A tryptophan sits on one strand of our target, an ester cyclase from Hymenobacter ginkgonis, possibly a single domain of the full protein. Around it lie greasy strands, a few charged side chains, a short helix and loops containing proline. Facing them is a 64-residue minibinder with two helices.

The target sequence: MTTAETKRFMTHFIDEVINRKNIAATDQLVATDFLEQVPFPGQGPGREGLKDALQALFTGFPDMHWTVQEQIAEGEKVVTRFSWTGTHAGAFMGIPPTQKQVEVWGVVLDVVRNGLFVESRLLMDTVSLLQQVGVMP

The starting binder: MLTEEQKKAFEELQEAHKKARPLIAEYLKNFPKKNGKLSPEAKKMIAYLKEKQKNFLEAFKKNQ

Folding the sequences together gives this model.
Amino acid sequence: MTTAETKRFMTHFIDEVINRKNIAATDQLVATDFLEQVPFPGQGPGREGLKDALQALFTGFPDMHWTVQEQIAEGEKVVTRFSWTGTHAGAFMGIPPTQKQVEVWGVVLDVVRNGLFVESRLLMDTVSLLQQVGVMP
Amino acid sequence: MLTEEQKKAFEELQEAHKKARPLIAEYLKNFPKKNGKLSPEAKKMIAYLKEKQKNFLEAFKKNQ
């Protein structure tokens, strides 16, 4: 894939899977043996682990919306700087809903190979998230 | 094309996240039992993480 195609793939994934809450689309977009190098606590392996992690995020923040701020691609790799907004309206990481609105920035390095999302290094500002919902000082 | 500065900044941020992760998990495991007070170790790790986040943003803004 060209760098332009790799960027479009990841922007499509973010829009379709995350912003439209279409976790089922991972069956066509994500490799079965998908590898998250920086998993959330308790995230299991593979595509199924990714589905569970996405469901946990959407349960905690059902109005979660990711905005791509910039992307840089190199070969099969794409680095996306993003921010997401949401309302803490459900349980997340054992924290009962606080109804606080959050804005969380992050960066992710994703590997796309043969039209499939195969690897990720997801680095979102979890400390800021916990501070915004009022559970960390 | 990722510059060497951008690759270094990303790698340092990734390492900071990996180091912070067990401290965050331990903090959450004890929540709400504890009054939300951070240990000195956790405070230092949060500052380190914020430094690496700043460095990353600067490295990526320069090439826009």

Every structure and outcome here is computed, with effects judged at the predicted interface, and none is measured. Each trial makes substitutions in the parent sequence, the best binder so far. Residues numbered 70 and above always belong to the target.

## Trial 1: Positions 46 and 56

Changing isoleucine 46 to arginine and phenylalanine 56 to tyrosine, both in the binder's second helix, is expected to leave affinity about the same. Arginine keeps the contact with Val127 and adds a hydrogen bond to the Pro137 backbone, while tyrosine rests on Trp105 and Val107 as phenylalanine did. Small gains and losses elsewhere may cancel, and the parent sequence stays.

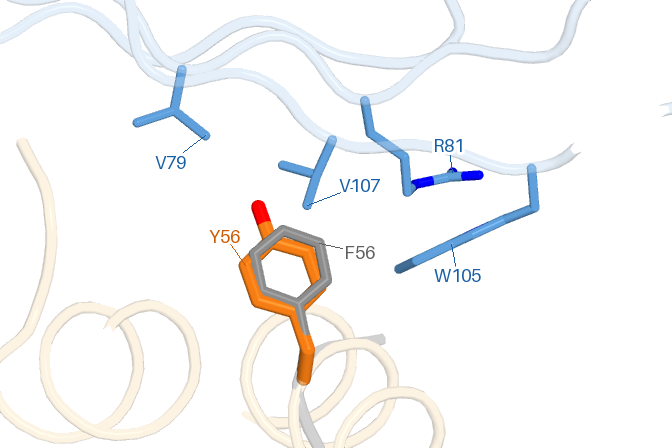
Phenylalanine 56 to tyrosine near Trp105 and Val107, with the old side chain gray, the new one orange and target residues blue. The close-ups each come from a single predicted structure, whose polar contacts are dashed; a bond that most other predictions lack is treated as absent in the text.

## Trial 2: Positions 1 and 49

With methionine 1 to histidine and leucine 49 to isoleucine, the binder is expected to bind about as tightly. The first residue gives up its contact with Glu74, and position 49 only grazes Val127 either way. Both seem peripheral, and neither substitution is kept.

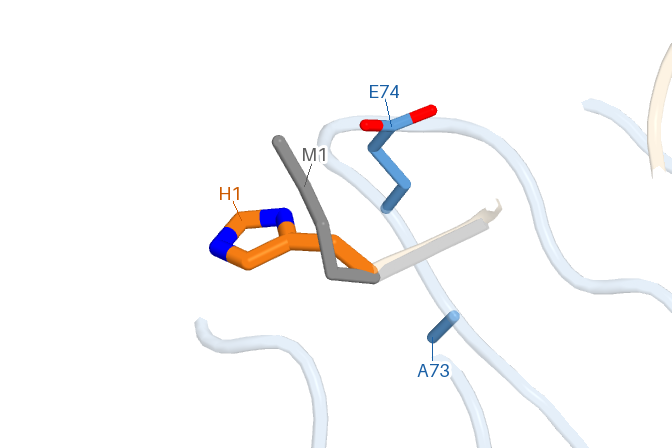
Methionine 1 to histidine beside the target's Ala73 and Glu74.

## Trial 3: Positions 31 and 53

Here is the variant with phenylalanine 31 to arginine and glutamine 53 to lysine: it is predicted to bind better. Arginine, ending the first helix, still lies against Val135 and now hydrogen-bonds to its backbone. Lysine stays on Trp105 and turns a hydrogen bond with Asp125 into a salt bridge. Long, positive side chains can offer both a greasy stem and a polar tip. Either may be responsible, and both enter the parent sequence.

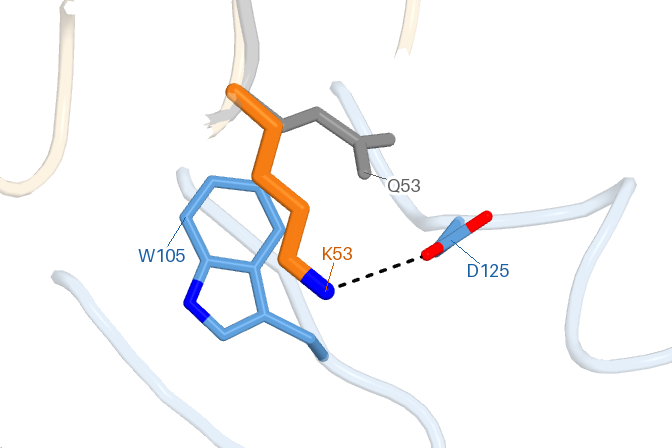
Glutamine 53 to lysine with the target's Trp105 and Asp125.

## Trial 4: Positions 10 and 56

Changing phenylalanine 10 to aspartate and phenylalanine 56 to glycine is expected to lower affinity sharply, and no reliable complex emerges. In the parent sequence, the binder's Phe10 covers Val107, Val108, Leu109, Arg121 and Leu123, while its Phe56 covers Trp105 and Val107. Burying a charge is costly, and glycine removes a ring while loosening the helix, so either could be to blame. We keep both phenylalanines.

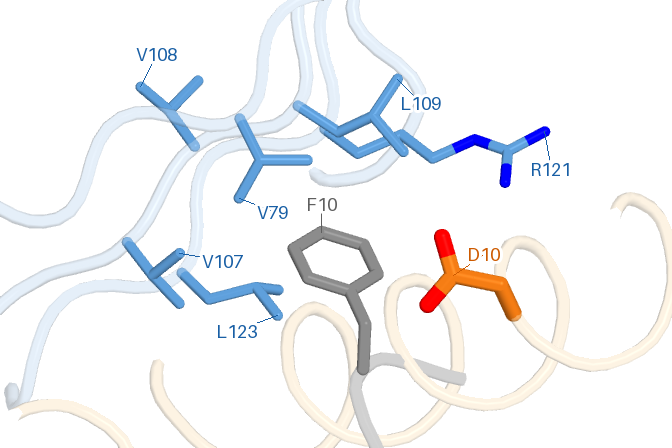
Phenylalanine 10 to aspartate, laid onto the earlier design's pose, near Val107, Leu109 and Leu123.

## Trial 5: Positions 10 and 28

With phenylalanine 10 to isoleucine and leucine 28 to isoleucine, the binder is expected to bind less tightly. Position 10 now reaches only Val79 and Leu109, whereas position 28 keeps Leu130 and adds Met93. That suggests the smaller side chain at 10 leaves too much strand uncovered. Neither is kept.

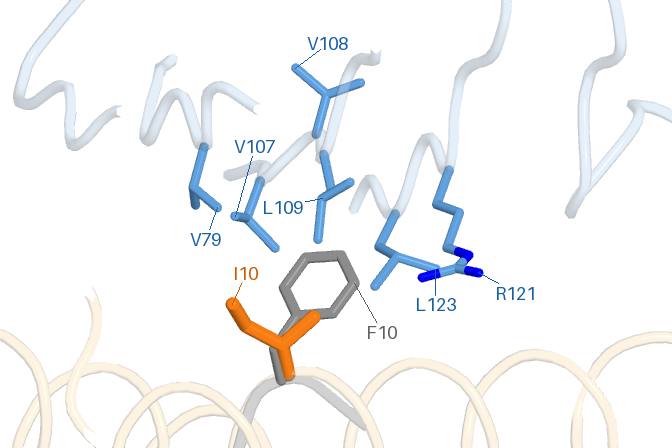
Phenylalanine 10 to isoleucine among the target's Val79, Val107, Leu109 and Leu123.

## Trial 6: Positions 13 and 57

Take leucine 13 to aspartate with leucine 57 to phenylalanine: predicted binding is far worse, with no trustworthy placement of the binder. Both leucines touched Trp105, and the binder's Leu13 also touched Leu123. A carboxylate on that oily surface is the likelier problem, though this pair cannot settle it. The parent sequence stands.

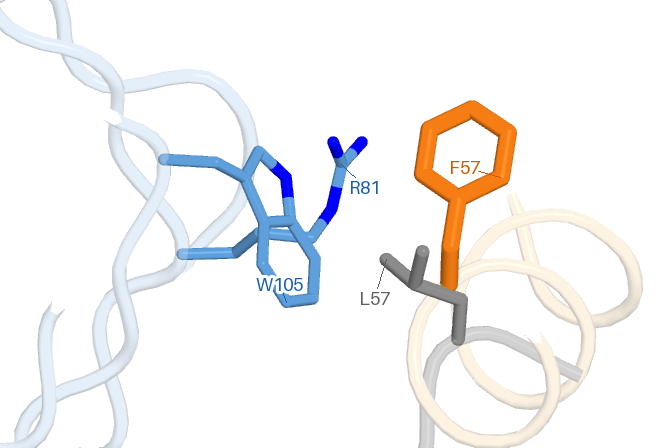
Leucine 57 to phenylalanine near the target's Arg81 and Trp105.

## Trial 7: Positions 46 and 63

Changing isoleucine 46 to phenylalanine and asparagine 63 to phenylalanine is expected to lower affinity greatly. The new rings do find partners: 46 adds Met136 to Val127, and 63 settles on Ile72. But the binder's Lys7 loses its salt bridge to Glu74, and its Gln14 leaves Arg121. The extra bulk may shift the whole binder, and we drop both.

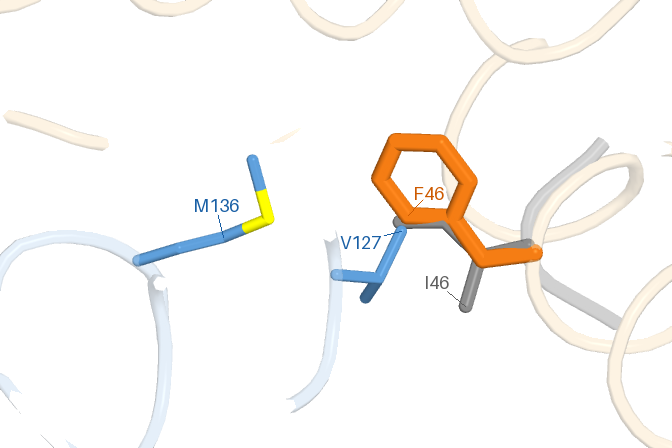
Isoleucine 46 to phenylalanine beside the target's Val127 and Met136.

## Trial 8: Positions 38 and 56

With leucine 38 to tryptophan and phenylalanine 56 to tyrosine, the binder is expected to bind far less tightly, and its position becomes uncertain. Tyrosine kept the contacts with Trp105 and Val107 in trial 1, so suspicion falls on tryptophan. The binder's Leu38, in the loop between its helices, nestles against Met136 and Pro137, where a double ring may not fit. Nothing carries forward.

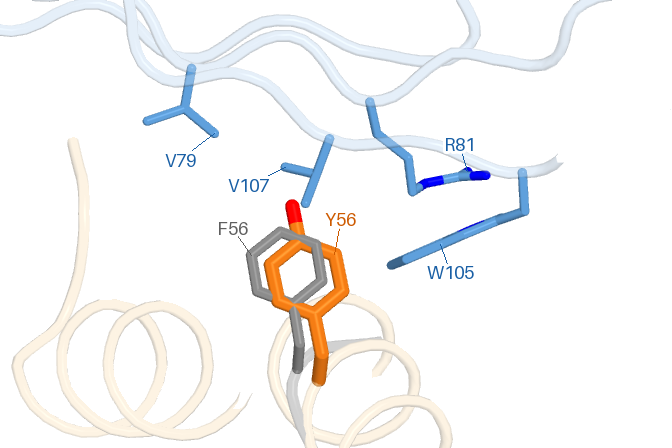
Phenylalanine 56 to tyrosine with the target's Val79, Arg81, Trp105 and Val107.

## Trial 9: Positions 10, 13, 31 and 46

Now combine phenylalanine 10 to aspartate, leucine 13 to phenylalanine, arginine 31 to valine and isoleucine 46 to leucine: predicted binding is much worse. There is no dependable structure to read. Aspartate again replaces the ring covering the target's strands, a plausible cause, but the other substitutions cannot be judged separately. All are discarded.

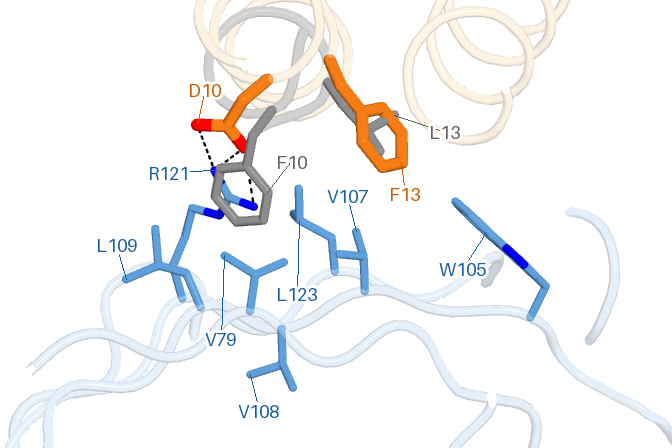
Phenylalanine 10 to aspartate and leucine 13 to phenylalanine near Trp105, Val107, Leu109 and Leu123.

## Trial 10: Positions 17 and 24

Changing histidine 17 to leucine and isoleucine 24 to phenylalanine, both in the first helix, is expected to lower affinity steeply. Leucine still touches Leu123 but cannot make histidine's hydrogen bond to the Met124 backbone. Phenylalanine reaches beyond Val127 to Met136, while the binder's Gln14 slips off Arg121. The lost bond or crowding by the ring could explain it, and we keep neither.

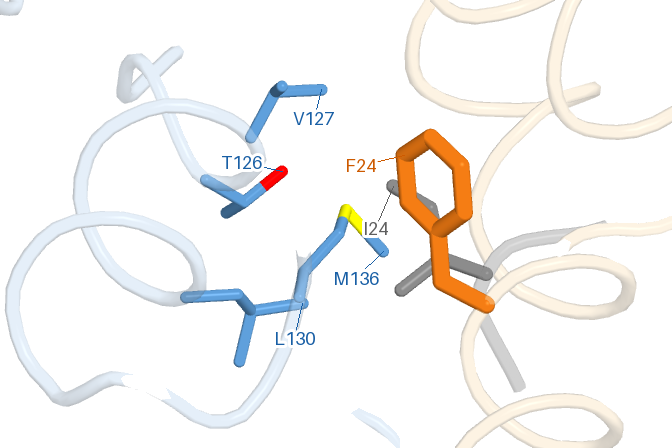
Isoleucine 24 to phenylalanine among the target's Thr126, Val127, Leu130 and Met136.

## Trial 11: Positions 38 and 60

With leucine 38 to lysine and phenylalanine 60 to leucine, the binder is expected to bind much less tightly. Lysine keeps Pro137 but loses Met136. Leucine only brushes Ile72 and no longer meets Val79, both of which the ring covered. Hydrophobic contact thins at opposite ends of the interface, probably explaining the drop. The parent sequence stays.

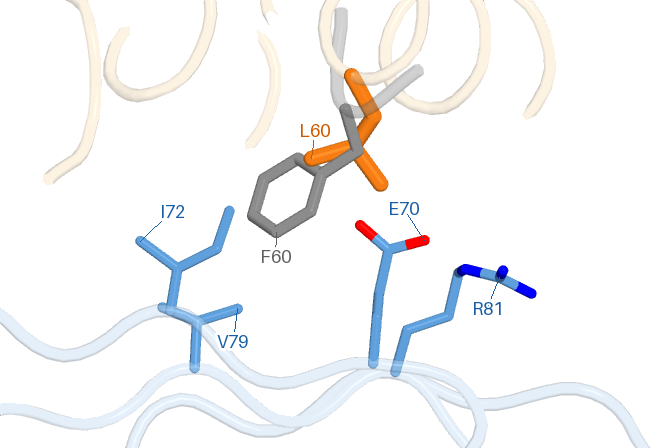
Phenylalanine 60 to leucine near the target's Glu70, Ile72, Val79 and Arg81.

## Trial 12: Positions 1 and 14

Next come methionine 1 to glycine and glutamine 14 to glutamate: this variant is predicted to bind better. Position 1 hardly engages the target before or after. Glutamate, shaped much like glutamine, retains contact with the target's Val38, Arg121 and Leu123 and adds a salt bridge to Arg121. That is the likely benefit, although the binder's Lys18 now sits near the same positive charge. Both substitutions join the parent sequence.

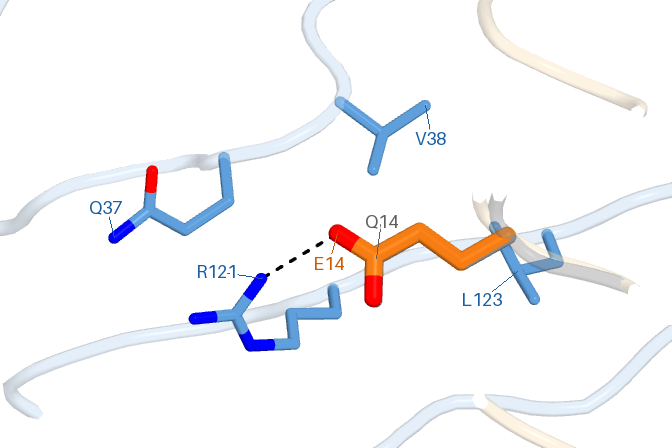
Glutamine 14 to glutamate with the target's Gln37, Val38, Arg121 and Leu123.

## Trial 13: Positions 6, 21, 25 and 60

Changing glutamine 6 to leucine, arginine 21 to glutamine, alanine 25 to valine and phenylalanine 60 to tryptophan is expected to raise affinity. Tryptophan keeps Glu70, Ile72 and Val79, extends to Gln71 and Arg81, and hydrogen-bonds to Glu70, which phenylalanine's ring cannot do.

At the target's proline loop, glutamine 21 gives up Val38 but keeps the backbone hydrogen bond to Pro39, and both it and valine 25 now lean on Pro41. Position 6 still only skims Ile72. We cannot divide the credit, and all four carry forward.

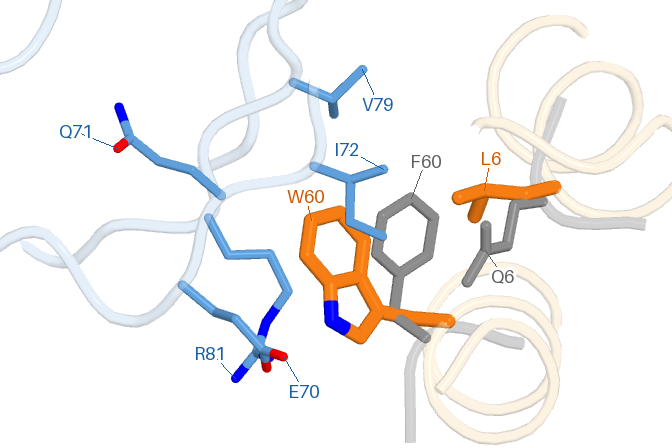
Phenylalanine 60 to tryptophan and glutamine 6 to leucine near Glu70, Ile72, Val79 and Arg81.

## Trial 14: Positions 1, 7, 45 and 57

With glycine 1 to tyrosine, lysine 7 to arginine, methionine 45 to leucine and leucine 57 to tryptophan, the binder is expected to bind less tightly. Tyrosine finds no firm partner, and arginine preserves the Glu74 salt bridge. The likelier costs are in the second helix, where 45 loses Val127 and 57 trades Trp105 for Arg81. None is kept.

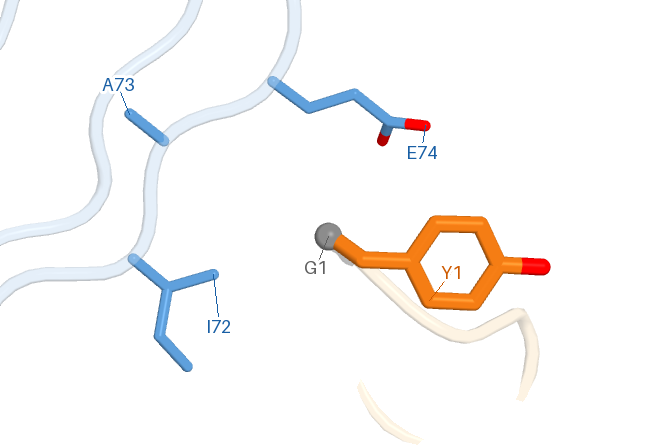
Glycine 1 to tyrosine beside the target's Ile72, Ala73 and Glu74.

## Trial 15: Positions 17, 21, 27 and 64

Consider histidine 17 to threonine, glutamine 21 to methionine, tyrosine 27 to phenylalanine and glutamine 64 to asparagine: predicted binding is about the same. Hydrogen bonds vanish to Glu70 and to the backbones of the target's Met124, Pro39 and Val135. Meanwhile, methionine adds Thr126 and phenylalanine adds Pro137, which may compensate. Since the Met124 bond can go here, the ring at 24 looks more suspect in trial 10. The parent sequence remains.

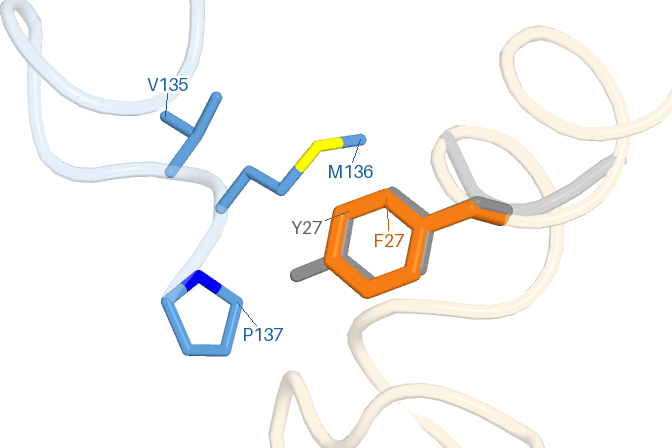
Tyrosine 27 to phenylalanine against the target's Val135, Met136 and Pro137.

## Trial 16: Positions 28 and 57

Changing leucine 28 to methionine and leucine 57 to phenylalanine is expected to leave affinity essentially intact. Methionine keeps Leu130 and exchanges Met93 for Ile95 and Val135. Phenylalanine holds Trp105 and adds Arg81, and its being tolerated here points toward aspartate 13 as the trouble in trial 6. Neither substitution is adopted.

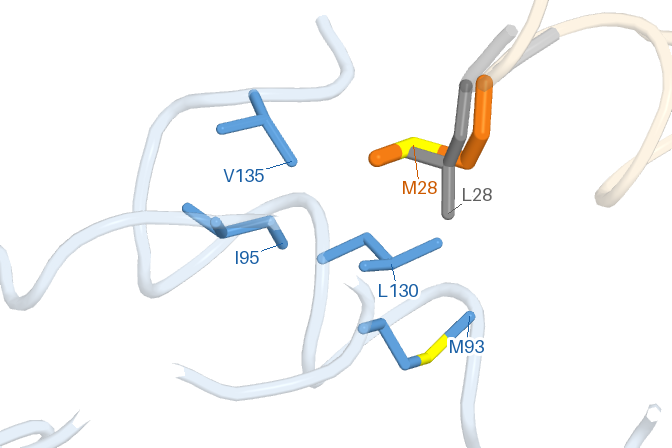
Leucine 28 to methionine among the target's Met93, Ile95, Leu130 and Val135.

## Trial 17: Positions 31 and 53

With arginine 31 to isoleucine and lysine 53 to glutamine, the binder is expected to bind about as tightly. Isoleucine touches Val135 without the backbone bond, and glutamine stays on Trp105, meeting Asp125 through a hydrogen bond in place of the salt bridge. The polar gains of trial 3 thus seem dispensable in this later parent sequence, and the contacts do not clearly say why. Arginine and lysine stay.

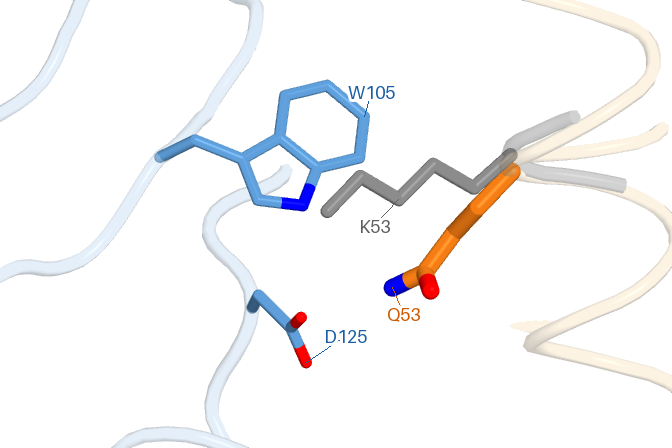
Lysine 53 to glutamine with the target's Trp105 and Asp125.

## Trial 18: Positions 13, 28, 31 and 57

Here we have leucine 13 to isoleucine, leucine 28 to proline, arginine 31 to phenylalanine and leucine 57 to serine: the variant is predicted to bind worse. Isoleucine preserves contact with Trp105 and Leu123. However, proline abandons Met93 and Leu130 and may distort the helix, phenylalanine scarcely reaches Val135, and serine lets go of Trp105. The cost is probably shared, and all four are dropped.

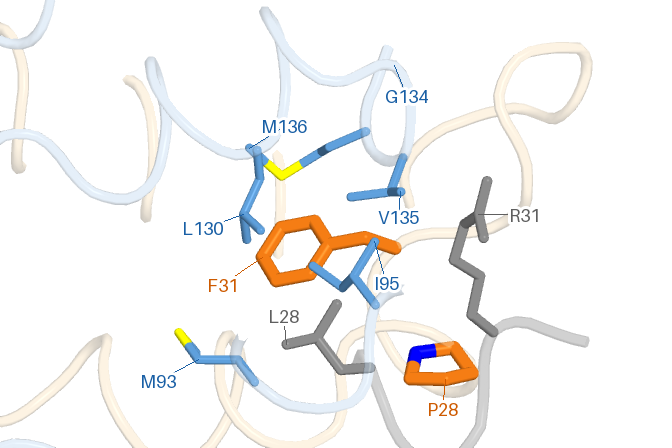
Leucine 28 to proline and arginine 31 to phenylalanine near Met93, Leu130 and Val135.

## Trial 19: Positions 21 and 28

Changing glutamine 21 to leucine and leucine 28 to valine is expected to leave affinity roughly unchanged. Leucine loses the hydrogen bond to the target's Pro39 but stays on its Pro41. Valine keeps Leu130 and swaps Met93 for Ile95. Both patches seem to accept several nonpolar shapes, and the parent sequence holds.

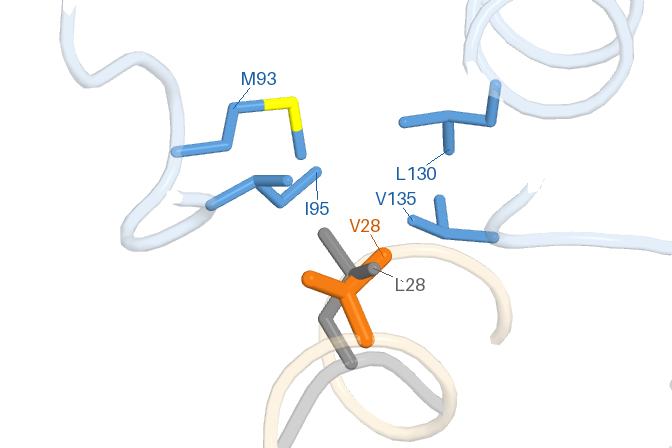
Leucine 28 to valine with the target's Met93, Ile95, Leu130 and Val135.

## What this target wants

The best design comes from trial 13 and includes the substitutions of trials 3 and 12. It is predicted to bind far better than the start, with a confidently modelled interface.

Its sequence: GLTEELKKAFEELEEAHKKAQPLIVEYLKNRPKKNGKLSPEAKKMIAYLKEKKKNFLEAWKKNQ

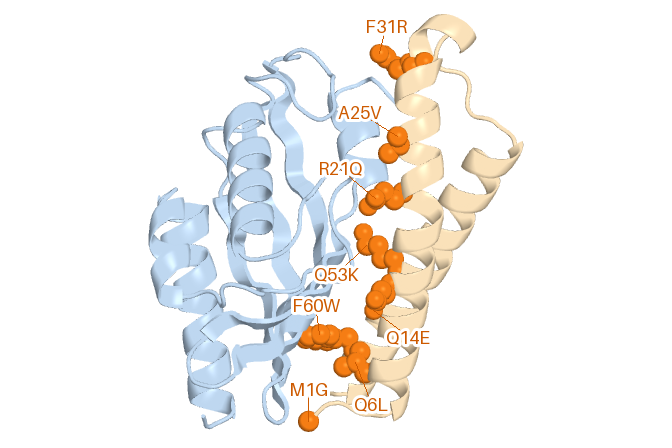
The final complex, with the target pale blue, the binder pale orange and side chains that differ from the start as orange spheres.

The predictions favor a hydrophobic center on the target's strands. On the binder, that means phenylalanine at 10 over Val107, Leu109 and Leu123, an aliphatic residue at 13, an aromatic ring at 56, and leucine or phenylalanine at 57 against Trp105. At 60 they favor a large ring, with tryptophan covering Ile72 and Val79 while bonding to Glu70. Toward the target's helix and loops, they favor the binder's Ile24, Met45 and Ile46 on Val127, its Leu38 on Met136 and Pro137, a ring at 27, and moderate nonpolar side chains at 25 and 28.

Around that center, the favored design pairs opposite charges: binder Lys7 with Glu74, Glu14 with Arg121 and Lys53 with Asp125, although glutamine can serve at 53. Several hydrogen bonds to the target's backbone look replaceable.

The predictions argue against aspartate at 10 or 13, smaller side chains at 10, 56, 57 or 60, proline at 28, lysine at 38, and bulky rings at 24, 38 or 46. Each warning is an inference from substitutions made together, but the pattern is to keep the greasy center covered without crowding it.